# Nanobody edits at the helix and strand surface of an NADH:ubiquinone oxidoreductase 30 kDa subunit domain

The binder covers an exposed helix, the edges of nearby strands and several flanking loops on its target, an NADH:ubiquinone oxidoreductase 30 kDa subunit domain-containing protein from Eubacteriales. This surface mixes hydrophobic patches with polar and charged side chains. All structures and binding outcomes described here are computed, and none is measured.

Target sequence: MEPINEIIPIEMDQFLSTVIQFKMDKMRLVQICASRLPAQYELSYCFARELDMWTLRLVVDEDTPVPSITQMYPCAFLQENETAELFGVKIQNIEHDYNSRLYRIDRETPFKEKG

Starting nanobody: QVQLVESGGGLVQAGGSLRLACIASGRIGDSWLMAWFRQAPGKEREFVAAIILADGETYYGESVKGRFTISRDNAKNTVYLQMNRLKPEDTAVYFCAANPLPPRRRRPTIPDYFWGQGTQVTVSS

Here is the predicted structure of the unmutated complex.
Amino acid sequence: MEPINEIIPIEMDQFLSTVIQFKMDKMRLVQICASRLPAQYELSYCFARELDMWTLRLVVDEDTPVPSITQMYPCAFLQENETAELFGVKIQNIEHDYNSRLYRIDRETPFKEKG
Amino acid sequence: QVQLVESGGGLVQAGGSLRLACIASGRIGDSWLMAWFRQAPGKEREFVAAIILADGETYYGESVKGRFTISRDNAKNTVYLQMNRLKPEDTAVYFCAANPLPPRRRRPTIPDYFWGQGTQVTVSS
């Protein structure tokens, strides 16, 4: 039986609930990627189970905030911050945490350059 | 077949609180995901909160985190949404939604919710 590698387009109002369902299905988060489109970003959240891979694909306007998935996949924190930094995508970090000691989103950010 | 009935909506002043309830009739399994969504006039439907009935794990939309709490009473087939420090922006029709966990398939499950009829919440300034 050959491995599956498929892309699943989703809308923003389906995004968090689909990621919750993927967690319930015991999927692993493999990678988060972004691509620039005209006035938009294409976000790809790659999940795996056994040898199969499925990518949730979300297209957003460049100023639209995207919810963080760290509630379901804490490991996503670094990849989300890297994606935001490299592409300028606005990812809303949900309160980090360990029990309220996680950092706030408003600490040092890419524009802290002191010219 | 599952039917969901919301209750507890109403008019409240900013800063106030409301508690919504969603009573499910029919067969609800432990692995079900129960959720609240809301839709304000002229806006797209927004995820508010979710709870996994089996273990009680909860998830929140960013706009309500810290103010809203979802909870369950599995003995009563009921899910609650406690809404504190309400703002006029919270004015919307609130929908209860339920997603049965389908039999495991090679393809992962995309939620296909059963929906309630909605209950209006109006927050006056």

Residues are numbered sequentially along each chain, without an antibody numbering scheme. Edits are always to the binder. Each design is built on and compared with the baseline, the best design up to that point.

## CDR3 and CDR2 along the target helix

The first design carries I110S, at a CDR3 isoleucine that rests against target I8. According to the prediction, the binder is no better or worse at holding the target, and the baseline stays. The serine only grazes the surface, while binder L101 and the T109 backbone pick up target Q21. The I8 contact appears dispensable, or is offset by these gains.

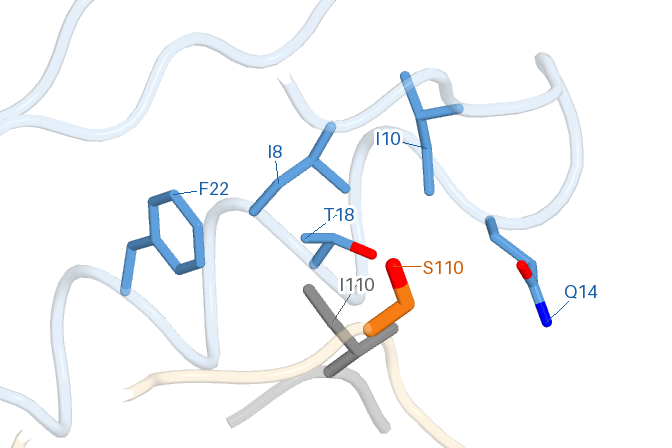
I110S near target I8, I10, Q14, T18 and F22, with the old side chain gray, the new one orange and target residues blue. Throughout, dashed lines are the polar contacts of just the one model drawn; the text counts only contacts that most of the models share.

The next design combines Y59Q and I110V. In CDR2, Y59 lies against target I20, Q71 and M72 and hydrogen-bonds to K23, while I110 touches target I8. The variant is predicted to gain affinity and becomes the baseline. The pose shifts: Q59 lies against target K23 and M24, V110 meets I10 and Q14, and binder framework E44 makes backbone hydrogen bonds with target Q92 and N93. The new seating may explain the gain, though this design cannot separate the edits.

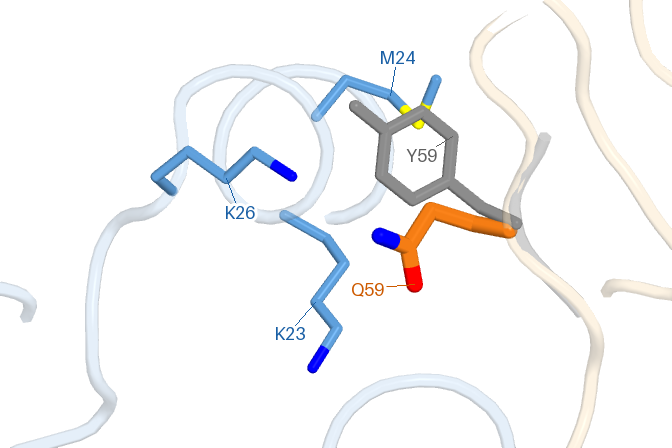
Y59Q near target K23, M24 and K26, with the old binder laid onto the new pose.

P111I replaces a CDR3 proline that sits against target S17 and T18. The computed call is that binding is up, and the edit is carried forward. The isoleucine barely reaches target Q14, but the binder gains hydrogen bonds from D112 to target Q14 and from the T109 backbone to Q21. Removing proline probably lets the loop settle differently against the helix.

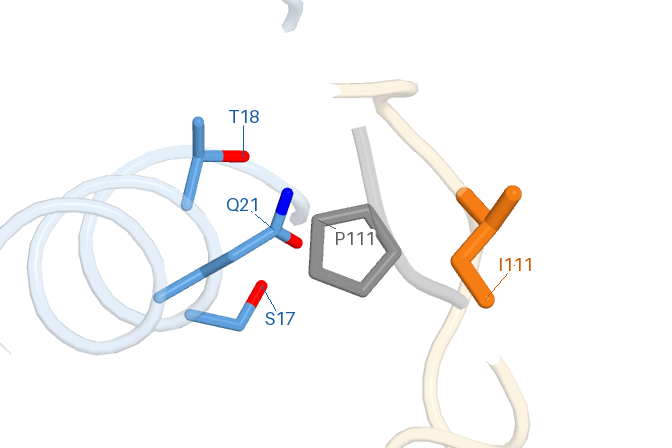
P111I near target S17, T18 and Q21.

Y113P alters a CDR3 tyrosine that touches target S17 and hydrogen-bonds to its backbone. The design is modelled as better than the baseline and replaces it. Proline keeps the S17 contact without the hydrogen bond, and binder L33 and L101 come against target Q21, although some hydrogen bonds elsewhere disappear. A compact ring that restricts the backbone may suit this end of the loop.

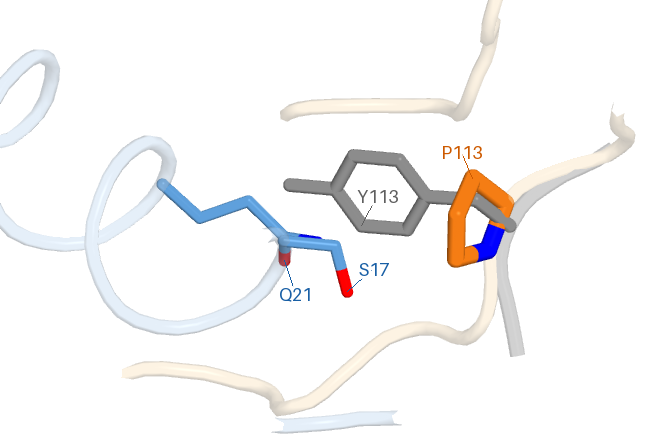
Y113P near target S17 and Q21.

P113H then exchanges that proline, seated on target S17, for histidine. Affinity is estimated to be lower than that of the baseline, which retains proline. Histidine both touches S17 and hydrogen-bonds to it, but binder V110 leaves target T18 and the I111 backbone loses its bond to Q21. Loop shape seems to matter more here than an added polar contact.

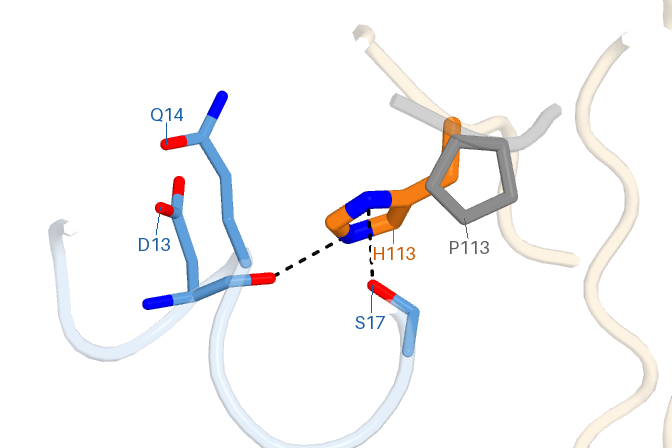
P113H near target D13, Q14 and S17.

## The target's aromatic patch and the CDR2 face

P108L changes the CDR3 proline lying on target F22, M27 and W54. The prediction is that the binder holds the target less well, so the edit is dropped. Leucine reaches the same residues, but binder R106 loses its backbone bond to target R49 and its packing on D52. Proline likely supplies a backbone shape that hydrophobicity alone cannot replace.

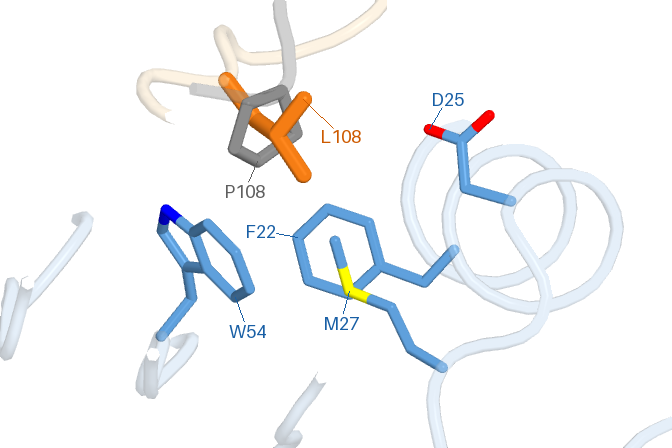
P108L near target F22, D25, M27 and W54.

Q59Y restores the original tyrosine where glutamine touches target K23 and M24. The variant is expected to lose a great deal of affinity, and Q59 stays. Tyrosine recovers target I20, Q71 and M72 and the bond to K23, but the pose shifts, taking binder L33 off target Q21 and M24 and binder F37 off L16. This single edit shows that position 59 matters in its own right, probably because the bulky ring imposes a less favorable seating.

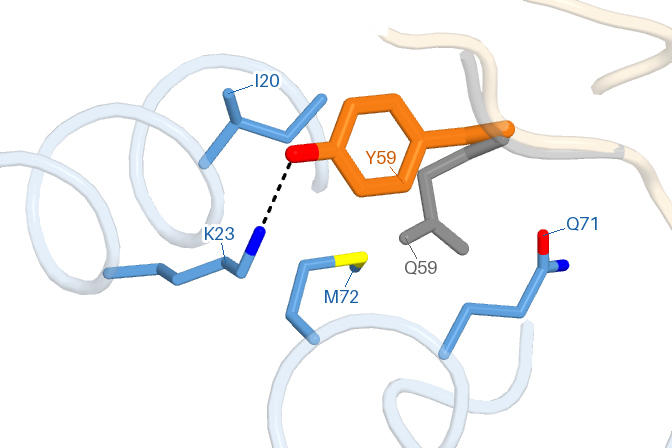
Q59Y near target I20, K23, Q71 and M72, with the old binder laid onto the new pose.

## CDR3 between the helix and the strands

L101P and R105W are made together in CDR3, where L101 rests on target Q21 and the R105 backbone bonds to target R49. Predicted binding is flat, and neither edit is kept. Neither new residue holds a steady contact, and binder R106 leaves target M1, E2 and I4. New hydrogen bonds from binder N99 to target S17 and Q21 may compensate.

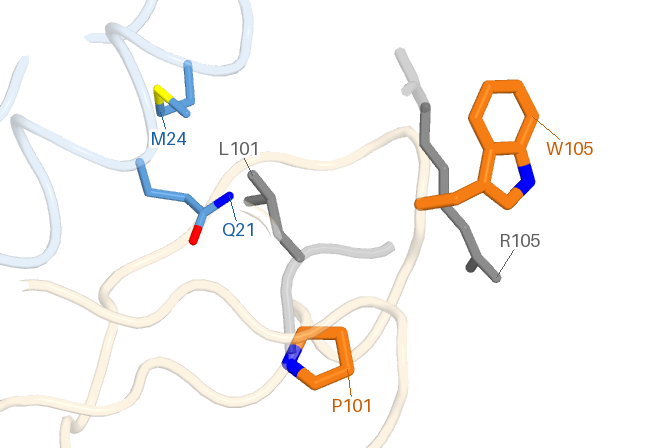
L101P and R105W, shown with target Q21 and M24.

Another CDR3 pair is N99V and V110F. N99 only brushes target Q21, and V110 rests on target T18. Against the baseline, the design is computed to be worse and is set aside. V99 contacts Q21 and F110 spans I8 and T18, while binder L101 loses target Q21 and binder R107 loses I4. The added hydrophobic contacts may displace neighboring parts of the loop, but neither edit can be singled out.

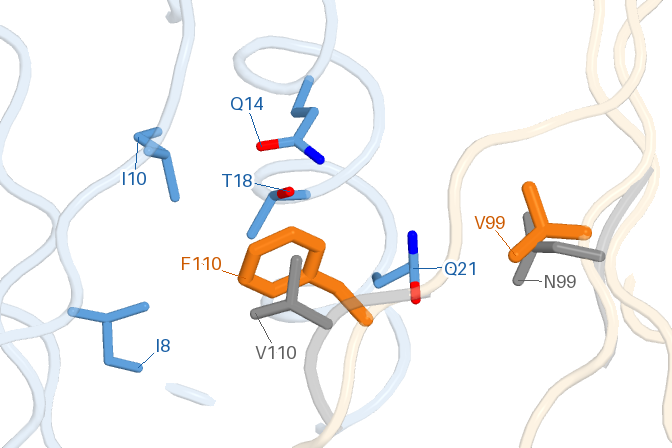
V110F and N99V near target I8, I10, Q14, T18 and Q21.

P108N with V110H changes the residues facing the target's F22, M27 and W54 patch and its T18, respectively. The estimated affinity falls below that of the baseline, which is unchanged. Asparagine leaves the patch and scarcely touches target E6, histidine lies against I10 and Q14, and binder R105 and R106 lose contacts. A polar amide is plausibly a poor match for the patch, though the histidine may also contribute.

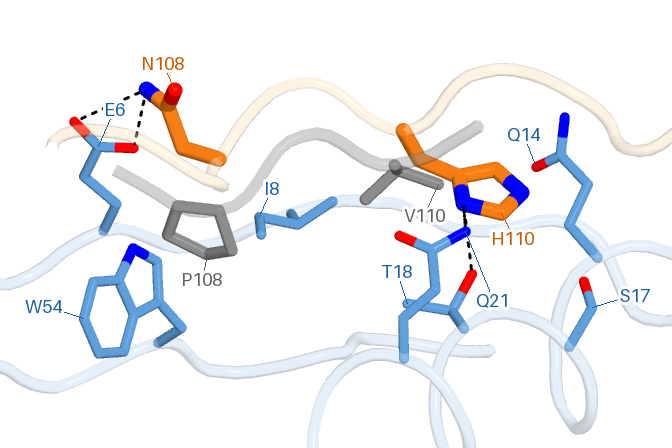
V110H and P108N near target E6, I8, Q14, T18, Q21 and W54.

I111S shrinks a residue whose backbone hydrogen-bonds to target Q21. In the prediction, the binder holds the target about as well as before, and I111 remains. Serine makes only glancing contact with target Q14, and binder V110 moves from target T18 to I10 and Q14. A hydrophobic side chain seems unnecessary at position 111.

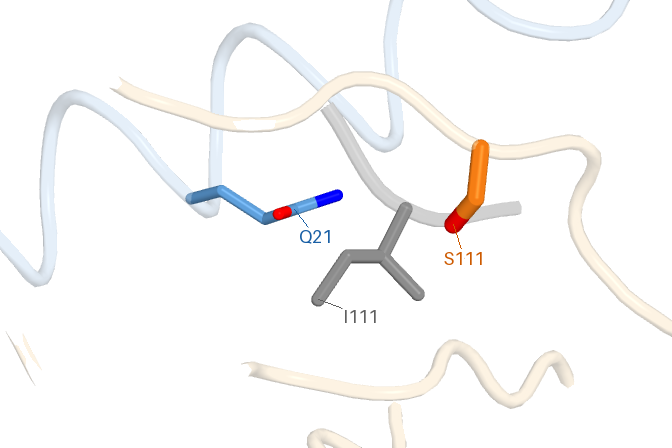
I111S near target Q21.

## Charged contacts and the helix flank

E57Y and R106W replace two charged residues. In CDR2, E57 forms a salt bridge with target K26. In CDR3, R106 forms one with target D52, lies against M1 and I4, and hydrogen-bonds with E2 and R49. The variant is predicted to lose much affinity and is discarded. Y57 touches target M24, and W106 keeps only the backbone bond to R49. Lost charge pairing or added bulk could be responsible, at either site.

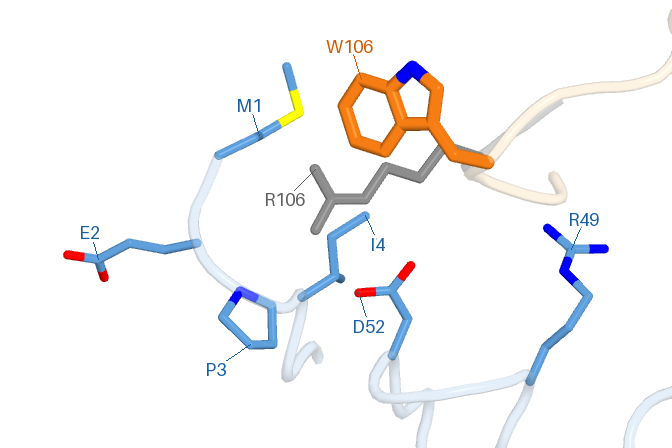
R106W near target M1, E2, P3, I4, R49 and D52.

L101Y enlarges the leucine resting on target Q21. The modelled call is flat, so the baseline stands. Tyrosine lies against target M24 and D25 and hydrogen-bonds to both, while binder L33 loses target Q21 and binder A50 loses I20. The gains and losses appear to cancel.

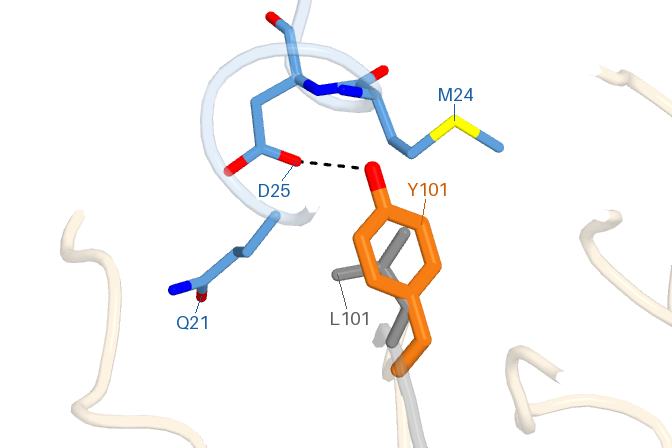
L101Y near target Q21, M24 and D25.

N99S and D112T alter CDR3 residues that respectively skim target Q21 and hydrogen-bond to target Q14. The design is computed to bind less well than the baseline and is not retained. S99 barely reaches target S17, and T112 preserves the Q14 bond. Contacts shift along the helix, but they do not clearly explain the decline or assign it to either edit.

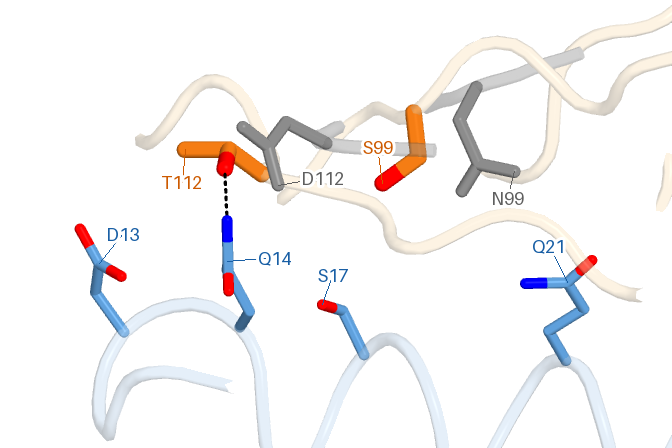
D112T and N99S near target D13, Q14, S17 and Q21.

I111K places a positive charge at the residue whose backbone bonds to target Q21. Affinity is estimated to be close to that of the baseline, and the edit is not adopted. Like serine, lysine only grazes target Q14. This tolerance suggests that the earlier gain came from removing proline rather than from adding isoleucine.

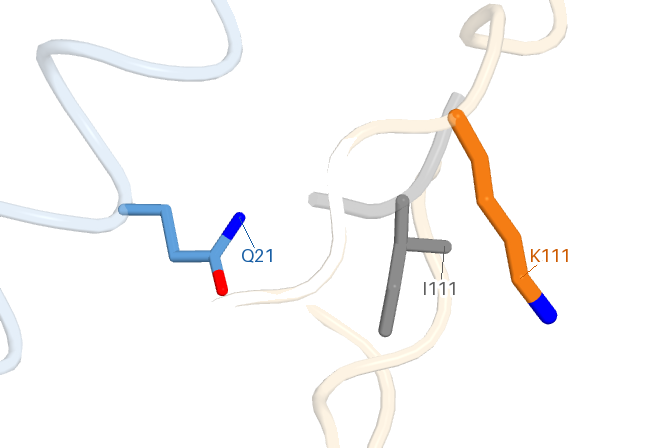
I111K near target Q21.

V110S and I111T change the neighbors that contact target T18 and Q21, respectively. The prediction makes this binder worse at holding the target, and both edits are dropped. T111 forms hydrogen bonds with target S17 and T18, but S110 makes little contact, and binder L33 and L101 both leave target Q21. The new bonds may not repay the lost packing. Serine at 110 was neutral on the starting design, so the cause may be the combination or the changed background.

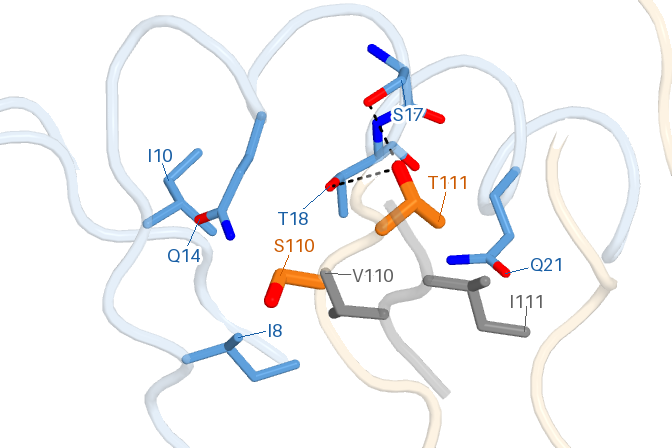
I111T and V110S near target I8, I10, Q14, S17, T18 and Q21.

## CDR1 on the helix and CDR3 at the target's N-terminus

L33E introduces an acid in CDR1, where leucine lies against target Q21 and M24. The variant is expected to lose affinity, so L33 stays. Glutamate only skims the helix, and binder A50 loses target I20. A carboxylate is costly to strip of water and probably suits the largely nonpolar surface around target I20 and M24 poorly.

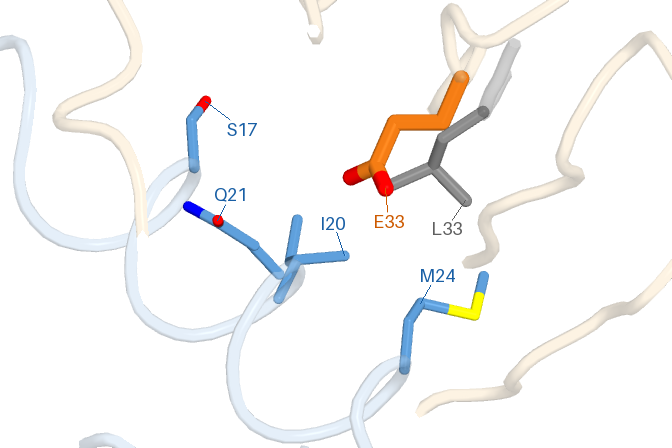
L33E near target S17, I20, Q21 and M24.

R106E reverses the charge of the arginine that pairs with target D52 and contacts M1, E2, I4 and R49. Computed binding is flat, and the baseline is kept. Glutamate retains only the backbone bond to R49, while binder L33 and F37 gain target I20. The arginine's side-chain contacts thus seem replaceable. The large decline with E57Y and R106W more likely involves position 57 or the bulk of tryptophan.

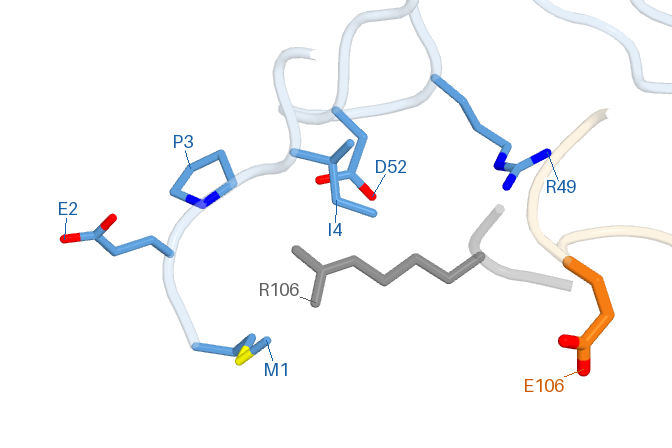
R106E near target M1, E2, P3, I4, R49 and D52.

## The complex and the preferences of the target surface

The best design overall carries Y59Q, I110V, P111I and Y113P. It is predicted to bind far better than the starting nanobody, and its interface is modelled with confidence.

Final nanobody: QVQLVESGGGLVQAGGSLRLACIASGRIGDSWLMAWFRQAPGKEREFVAAIILADGETQYGESVKGRFTISRDNAKNTVYLQMNRLKPEDTAVYFCAANPLPPRRRRPTVIDPFWGQGTQVTVSS

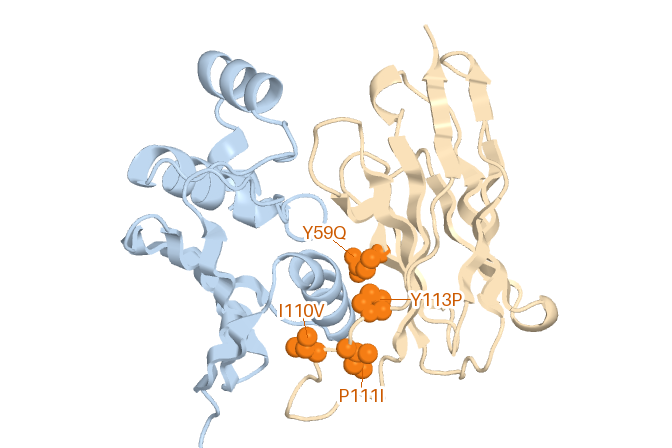
The whole final complex, with the target pale blue, the binder pale orange and side chains that differ from the start as orange spheres.

The predictions favor a binder seated along the target helix, with glutamine rather than tyrosine at binder position 59, against target K23 and M24, and leucine rather than an acid at 33, against Q21 and M24. In this pose, binder framework residues F37, F47 and E44 extend the interface to target L16, I20 and Q92, respectively.

In CDR3, they favor proline at 108 on target F22, M27 and W54, and proline at 113 on target S17. Binder position 111 accepts isoleucine, serine or lysine, and proline is best avoided there. Valine at 110, glutamate at 57 and the polar N99 and D112 are reasonable to keep, although edits to these residues came only in pairs. Positions 101 and 106 tolerate some substitution.

Adding bulk or hydrogen bonds for their own sake is not rewarded in these predictions. They favor side chains that preserve the shape of CDR3 and the binder's seating on the helix.